Shaping a minibinder against a bacterial thioesterase

An exposed strand edge poses a double chemical problem: its backbone needs hydrogen-bond partners, and the side chains around it need a surface that fits them. This site on a bacterial thioesterase offers such an edge, with helices alongside. All structures and outcomes described here come from a structural model and are plausible but untested predictions.

Target sequence: MTHFDLCPDTGLAITPPMAVRPEMIDYNGHVNVAFYVKLFDEGLDILFDKIGLSETYIRTRNMSFFALEAHVRYLREVHLGDEVQMRLRVLDLDPKRIHYWMELVHAKERWLSATMESISIHMDMATRRPAPFPDDIMGRLEAWYATTADQPRPEGVGQVIGIRRKPA

Starting minibinder: GAAARAIRRARQASLNALDWGIENAEDPEDVEKLKKAKQELKDAVKAGKKYRILFFFKTKEGEGSVYVRSEPKSKDDDDQ

Backbone model:
């Protein structure tokens, strides 16, 4: 049996605490922007493993999934010695794609450090073409999506990068 | 009022889903984890705490899932 721990307040799936490690820090003591993406990627691996989208899945079924687009927002810095948690909701699905929203939060103080909106596509590695998720994986994705489908989308979903100016 | 009725319906739906899972899970260890989740839901309701969890488990007819949730009676906010 597999389970997701869900944030009681938001319903998002959530990882255990993850450490901000020394290799992530630049000489100013700040997390390098690439390592924010690394933290999101590590959290994504933890959560997708719970539904079977794991390294074993790639090897045994000869299928994989690839990120197509990501939009990262950096809101408040974390530092060496901090712990973070990654939380995720599925925004939308079709037979081959998952659109999802991730938040990196300070594990003790609970403030939002960064967000990442992403879309990934499922691939058959023998043909190297997009392919539907197997029924077992799709069933788990649908059940996961249902935990938050009745909630408004997060404010940052679909934002375009640009300088935002006040209306006259 | 209407907020309290909605909270009781969501809690009852979660209890019904857990009972279905307890009756249909093939692995005895999964049955015990679902029974524990049922008790945790009851404890969260008594404490006025939010509780959410999603399970996947094997049944005779394939894989099943149970989403469990409870909101505190107060609402706190989404029924305002």
């Amino acid at each position: 049996m597999t389970h997701f721990d869900l944030c009681p307040d938001t319903g998002l799936a959530i990882t255990p605490p993850m450490a901000v490690r020394p290799e992530m820090i630049d000489y100013n003591g700040h997390v390098n922007v690439a390592f924010y993406v690394k933290l999101f990627d590590e959290g994504l691996d933890i959560l997708f493993d719970k539904i079977g989208l794991s390294e074993t899945y790639i090897r045994t079924r000869n299928m994989s999934f690839f990120a197509l687009e990501a939009h990262v927002r950096y809101l408040r810095e974390v530092h060496l010695g901090d712990e973070v948690q990654m939380r995720l909701r599925v925004l939308d699905l079709d037979p081959k794609r998952i659109h999802y929203w991730m938040e990196l939060v300070h594990a003790k103080e609970r403030w939002l450090s960064a967000t990442m909106e992403s879309i990934s596509i499922h691939m058959d590695m023998a043909t190297r073409r997009p392919a539907p998720f197997p029924d077992d994986i799709m069933g788990r994705l649908e059940a996961w999506y249902a935990t938050t489908a009745d909630q408004p989308r997060p404010e940052g979903v679909g934002q375009v990068i640009g300088i935002r100016r006040k209306p006259a | 009022g209407a907020a309290a009725r909605a909270i009781r319906r969501a809690r009852q739906a979660s209890l019904n889903a857990l009972d279905w899972g307890i009756e249909n899970a093939e692995d005895p260890e999964d049955v015990e984890k679902l029974k524990k989740a049922k008790q945790e839901l009851k404890d969260a309701v008594k404490a006025g705490k939010k509780y959410r969890i999603l399970f996947f488990f094997k049944t005779k007819e394939g894989e099943g899932s149970v989403y469990v949730r409870s909101e505190p009676k107060s609402k706190d906010d989404d029924d305002q």

The binder lays its first strand against the target's N-terminal strand, pairing with the backbone of target Thr2 and Phe4. Its second strand faces the target helix bearing Arg140 and Thr147, and its second helix covers target Met1. Each mutant is made from, and compared with, the best design so far, called the parent sequence.

I53S/F56M alters the binder's first strand, where Ile53 rests on target His3 and Phe56 touches target Thr2, Phe4, Ile51, Arg140 and Ala143. The mutant scores above the starting design and becomes the parent sequence. Ser53 now hydrogen-bonds to target His3, while Met56 keeps the backbone pairing and most of the ring's contacts. Either the new polar bond or methionine's flexibility could be responsible.

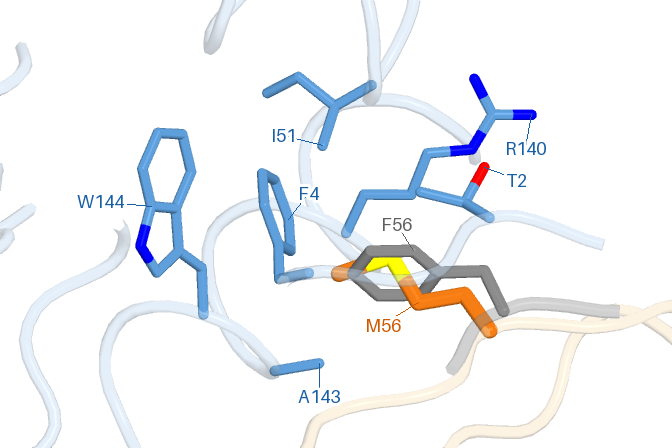
F56M, with the old side chain gray, the new one orange, and target residues including Phe4, Ile51 and Arg140 blue. In every panel, a dashed line is a polar contact in that particular model; the description keeps to bonds found in a majority of the models.

In R52A/F57W, the binder gives up Arg52, which lies against target Leu6, Pro8 and Gly11 and bonds to the Pro8 backbone, and Phe57, which touches target Met1. Predicted binding weakens sharply, and the pair is dropped. No reliable complex emerges, perhaps because alanine covers too little or tryptophan needs too much room.

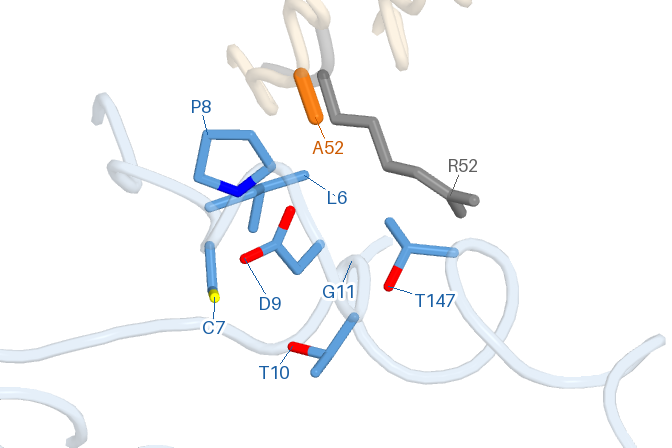
R52A beside target Leu6, Pro8 and Gly11.

R52V/F55Q/M56E replaces the same arginine, along with binder Phe55, which covers target Met1 and His3, and binder Met56, which reaches target Phe4, Ile51 and Arg140. It scores far below the parent sequence and is discarded. The binder has no dependable placement, plausibly because polar groups are costly to bury where nonpolar ones sat.

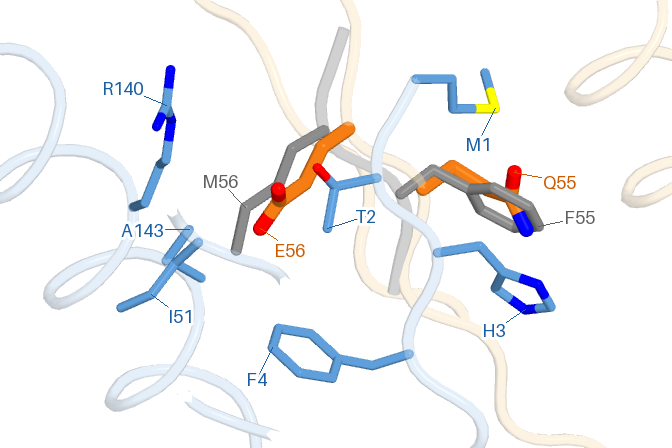
M56E and F55Q laid onto the parent's pose, near target Met1, His3, Phe4 and Arg140.

F57K/E63P/Y67F changes binder Phe57, on target Met1; binder Glu63, salt-bridged to target Arg140; and binder Tyr67, which touches target Leu6 and bonds to the target's Thr147 backbone. The combination is predicted to weaken binding greatly, so the parent sequence stays. The binding position becomes uncertain. Proline lacks a backbone NH and may disrupt the second strand, though the other changes could also contribute.

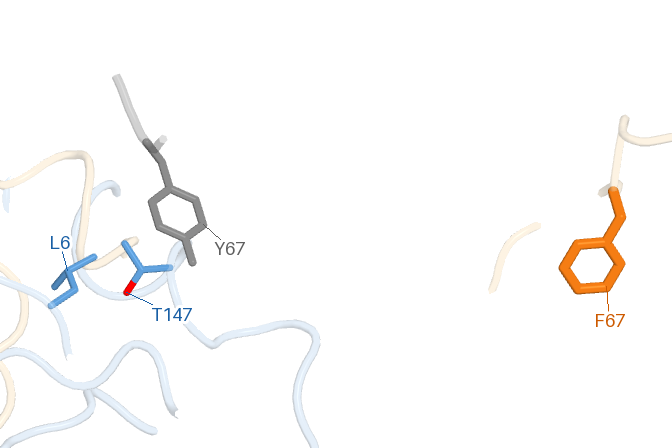
Y67F laid onto the parent's pose, with target Leu6 and Thr147.

Y67K alone exchanges that tyrosine, next to target Leu6 and Thr147, for a flexible, charged side chain. This is predicted to strengthen binding and is carried forward. Lysine keeps the Leu6 contact and the Thr147 backbone bond, suggesting that the ring is dispensable. Binder Arg52 gains backbone pairing with target Leu6, and binder Asp30 bonds to target Met1, which may outweigh losing some packing and the Arg140 salt bridge.

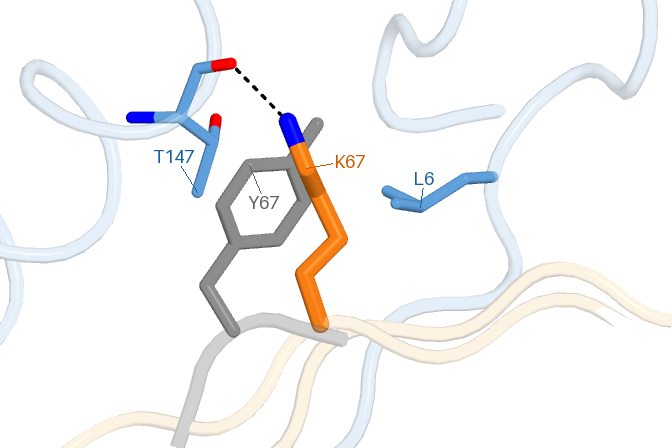
Y67K with target Leu6 and Thr147.

R52Y/L54I/F55S returns to the binder's first strand, where Arg52 meets target Leu6 and Pro8, Leu54 touches target Phe4, Leu6 and Thr147, and Phe55 covers target Met1 and His3. Scoring far below the parent sequence, it is set aside. The model finds no convincing arrangement. Stripping the ring from position 55 is one possible cause.

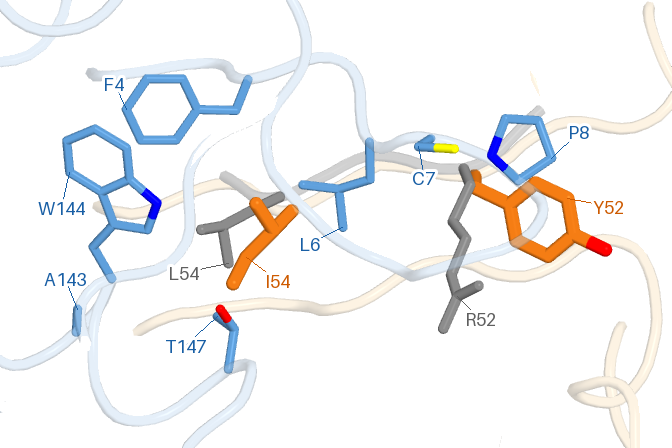
R52Y and L54I laid onto the parent's pose, among target Phe4, Leu6, Pro8 and Thr147.

L54F/F55Y/E63W enlarges the same leucine and phenylalanine, plus binder Glu63, which now touches target Gly139. Binding is predicted to weaken, and the changes are not kept. Yet Phe54 additionally reaches target Ala143 and Trp144, Tyr55 keeps its neighbours, and Trp63 spreads onto target Asp136 and Arg140. These contacts do not explain the decline.

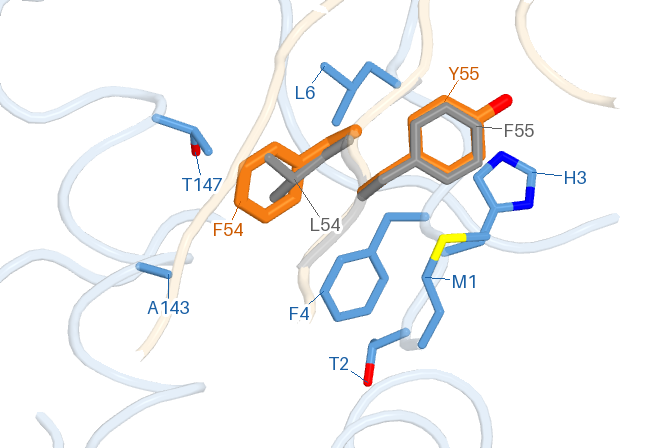
L54F and F55Y with target Met1, His3, Phe4 and Ala143.

S53V/M56F removes the binder hydroxyl bonded to target His3 and restores a ring where Met56 touches target Thr2, Phe4, Arg140 and Ala143. The mutant scores far below the parent sequence, which is retained. No trustworthy complex forms in the model. Losing the hydrogen bond may contribute, although the starting design docks without it.

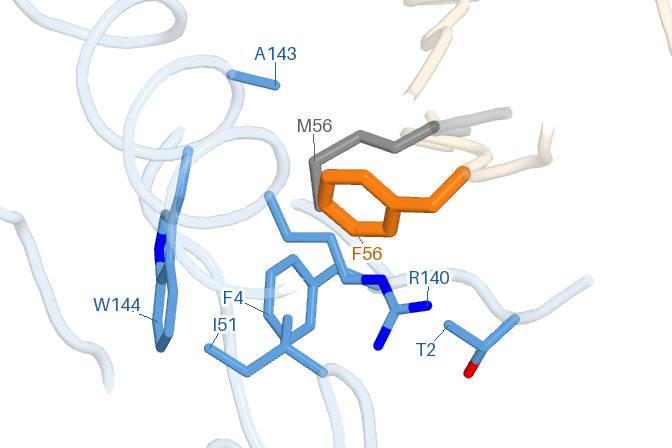
M56F among target Thr2, Phe4, Arg140 and Ala143.

F55L changes only the binder ring lying over target Met1 and His3. It is predicted to weaken binding severely and is rejected. Leucine touches the same residues, but binder Ser53 loses its bond to His3, and a restored salt bridge to target Arg140 does not compensate. The flat ring may help hold the histidine in position.

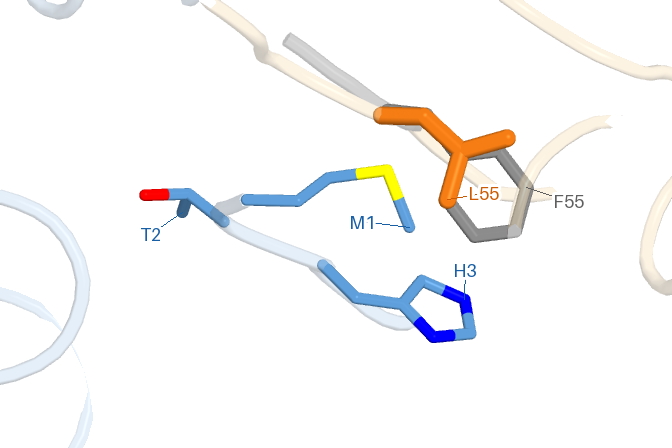
F55L beside target Met1, Thr2 and His3.

F55H/M56R puts a polar ring at that position and a charge in place of binder Met56, which lies between target Phe4 and Arg140. The result scores far below the parent sequence and goes no further. Its placement is unresolved. Arginine may be repelled by target Arg140, and histidine may cover target Met1 poorly.

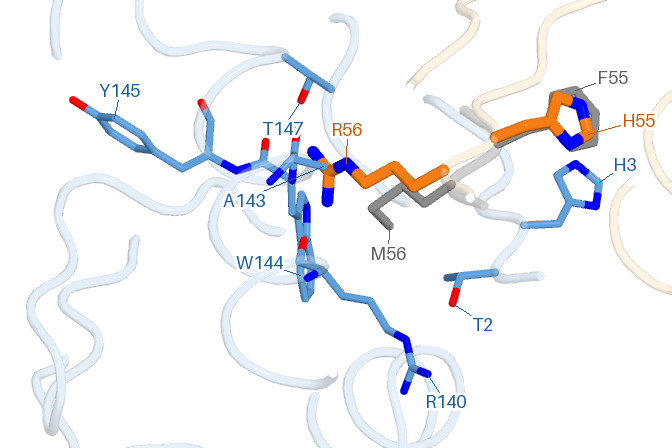
M56R and F55H laid onto the parent's pose, near target His3, Arg140 and Trp144.

N16D/M56F combines a change at binder Asn16, in the first helix and without lasting target contact, with phenylalanine for the methionine beside target Phe4 and Arg140. Much weaker binding is predicted, and neither change is kept. The complex cannot be placed reliably. Phe56 may suit this parent sequence poorly, but it is never tested alone, and aspartate could destabilize the helix.

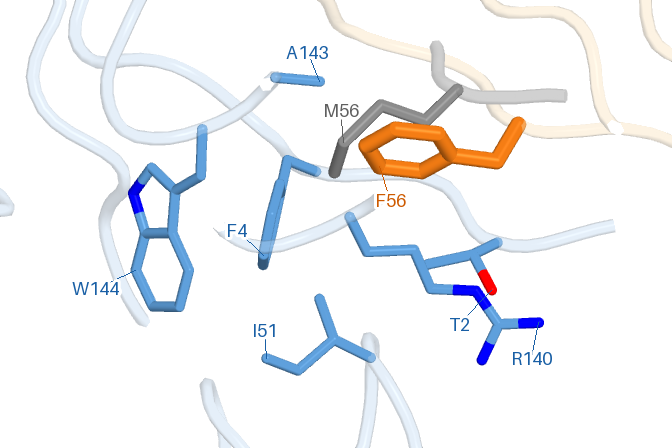
M56F with target Phe4, Ile51, Arg140 and Trp144.

K33Y/S53T changes binder Lys33, which rests on target Met1, and binder Ser53, the partner of target His3. It scores below the parent sequence and is left behind. Tyr33 keeps the Met1 contact and bonds to His3, while Thr53 merely touches the histidine. A bond from the helix may be an imperfect substitute for the serine's.

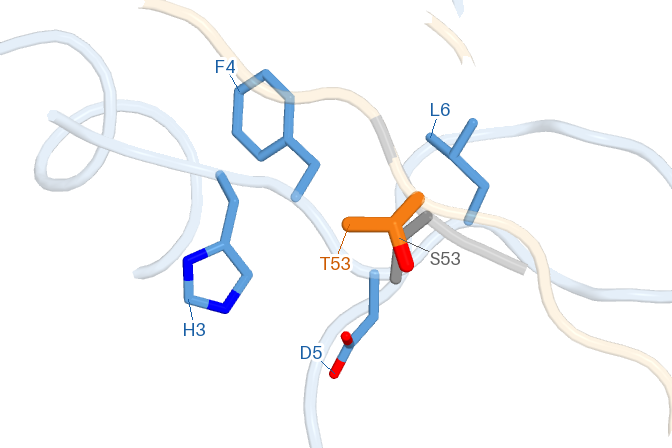
S53T beside target His3, Phe4 and Asp5.

M56Y/E63Q replaces binder Met56, against target Phe4, Arg140 and Ala143, and binder Glu63, against target Gly139. The pair is predicted to weaken binding greatly, leaving the parent sequence in place. There is no credible bound structure to inspect, but the result fits the idea that a rigid ring is now awkward at position 56.

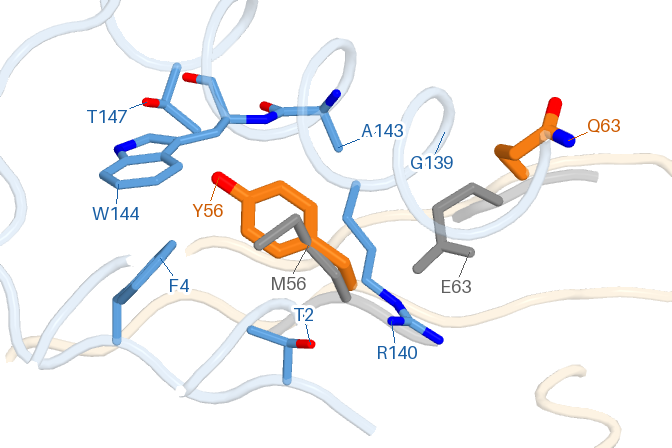
M56Y and E63Q laid onto the parent's pose, near target Phe4, Gly139 and Arg140.

K50E/S65V reverses the charge of binder Lys50, a loop residue touching target Pro8, and replaces binder Ser65, which only grazes target Ala143 from the second strand. This mutant scores far above the parent sequence and takes its place. Val65 settles against Ala143, binder Glu63 gains contact with the same helix, and binder Met56 trades target Phe4 for Trp144. Glu50 makes no lasting contact, and binder Arg52 loses its bond to Pro8. Valine favors strands and suits a small nonpolar neighbour, which may explain the gain, though the charge reversal could share the credit.

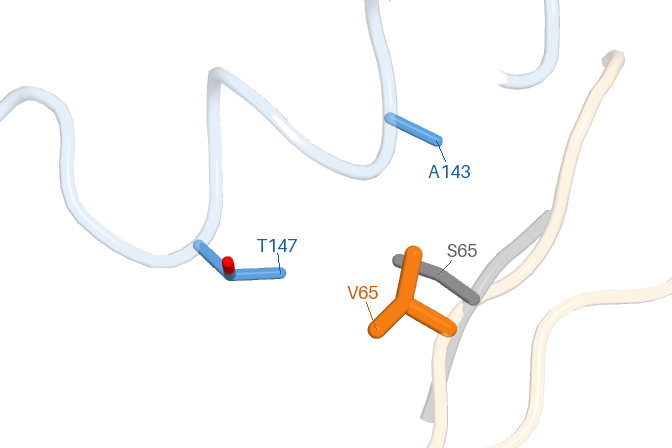
S65V with target Ala143 and Thr147.

K33L/L54I/F57V alters binder Lys33 and Phe57, both on target Met1, and binder Leu54, on target Phe4, Leu6 and Thr147. Predicted binding weakens steeply, and the mutant is dropped. It adopts no clear binding position. Isoleucine and valine branch close to the backbone and may fail to fill the spaces their predecessors occupy.

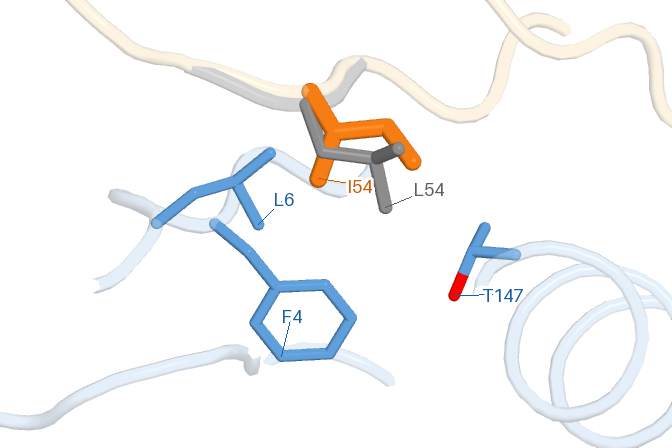
L54I among target Phe4, Leu6 and Thr147.

K33Q/K42L removes charges from the binder's second helix, where Lys33 touches target Met1 and Lys42 has no regular target partner. It scores about level with the parent sequence, which stays. Gln33 still touches Met1 and Leu42 stays out of contact, so neither charge appears essential.

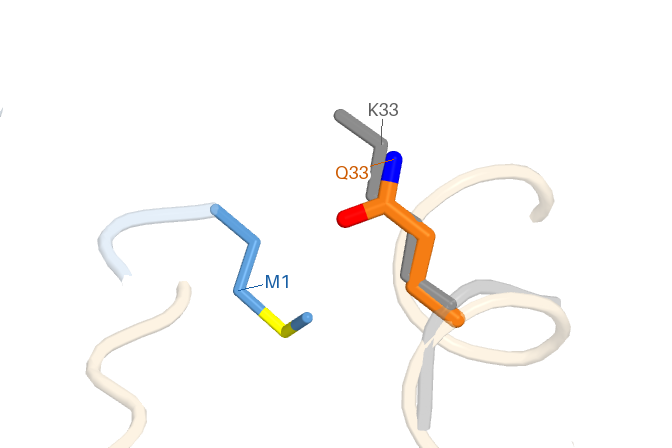
K33Q beside target Met1.

K33Q/V45I/R52I repeats the change beside target Met1 and alters binder Val45, outside the interface, and binder Arg52, which pairs with the backbone of target Leu6 and touches target Pro8. The combination is predicted to strengthen binding and is adopted. Ile52 keeps those interactions and adds packing against Leu6, Gln33 stays on Met1, and Ile45 remains out of contact. Binder Glu50 reaches Pro8, while binder Lys67 shifts from Leu6 to target Thr147. Isoleucine's nonpolar, strand-favoring character is a likely contributor, though its effect is not isolated.

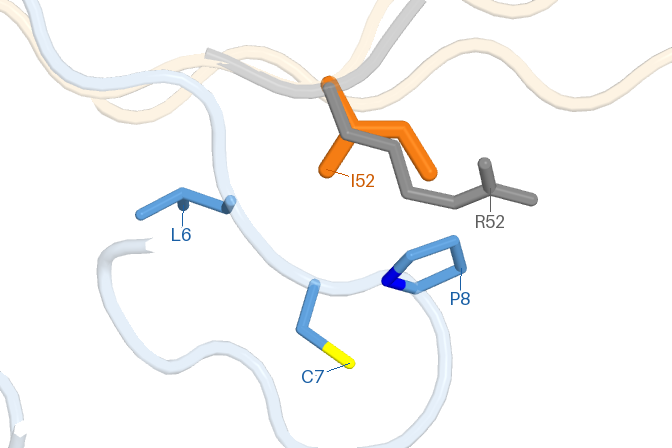
R52I with target Leu6, Cys7 and Pro8.

The best design overall carries K33Q/V45I/K50E/R52I/I53S/F56M/S65V/Y67K and scores far above the start, with a confidently modelled interface.

Final sequence: GAAARAIRRARQASLNALDWGIENAEDPEDVEQLKKAKQELKDAIKAGKEYISLFMFKTKEGEGVVKVRSEPKSKDDDDQ

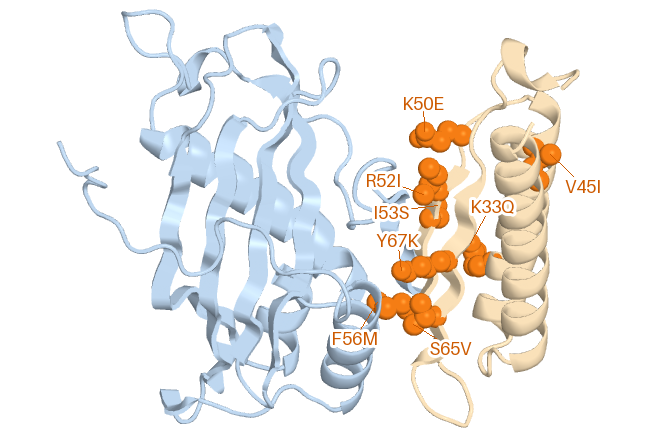
The final complex, with the target pale blue, the binder pale orange, and side chains that differ from the start as orange spheres.

For this target, the predictions favor a binder strand whose positions 52, 54 and 56 pair with the backbone of target Leu6, Phe4 and Thr2, carrying nonpolar isoleucine, leucine and flexible methionine, respectively. On the other face, they favor a small hydroxyl at 53 for target His3 and phenylalanines at 55 and 57, which surround target Met1 together with binder Asp30, Gln33 and Leu34. In the second strand, lysine is preferred to tyrosine at 67. Valine at 65 comes with a large gain alongside Glu50, although its contact with target Ala143 is not evident in the final complex.

Only the preferences for Phe55 over leucine and Lys67 over tyrosine rest on single changes, so the others are more tentative. The predictions argue against smaller or more polar residues at 55, charges or rings at 56, isoleucine at 54, proline in the second strand, and added bulk whose only merit is touching more of the target.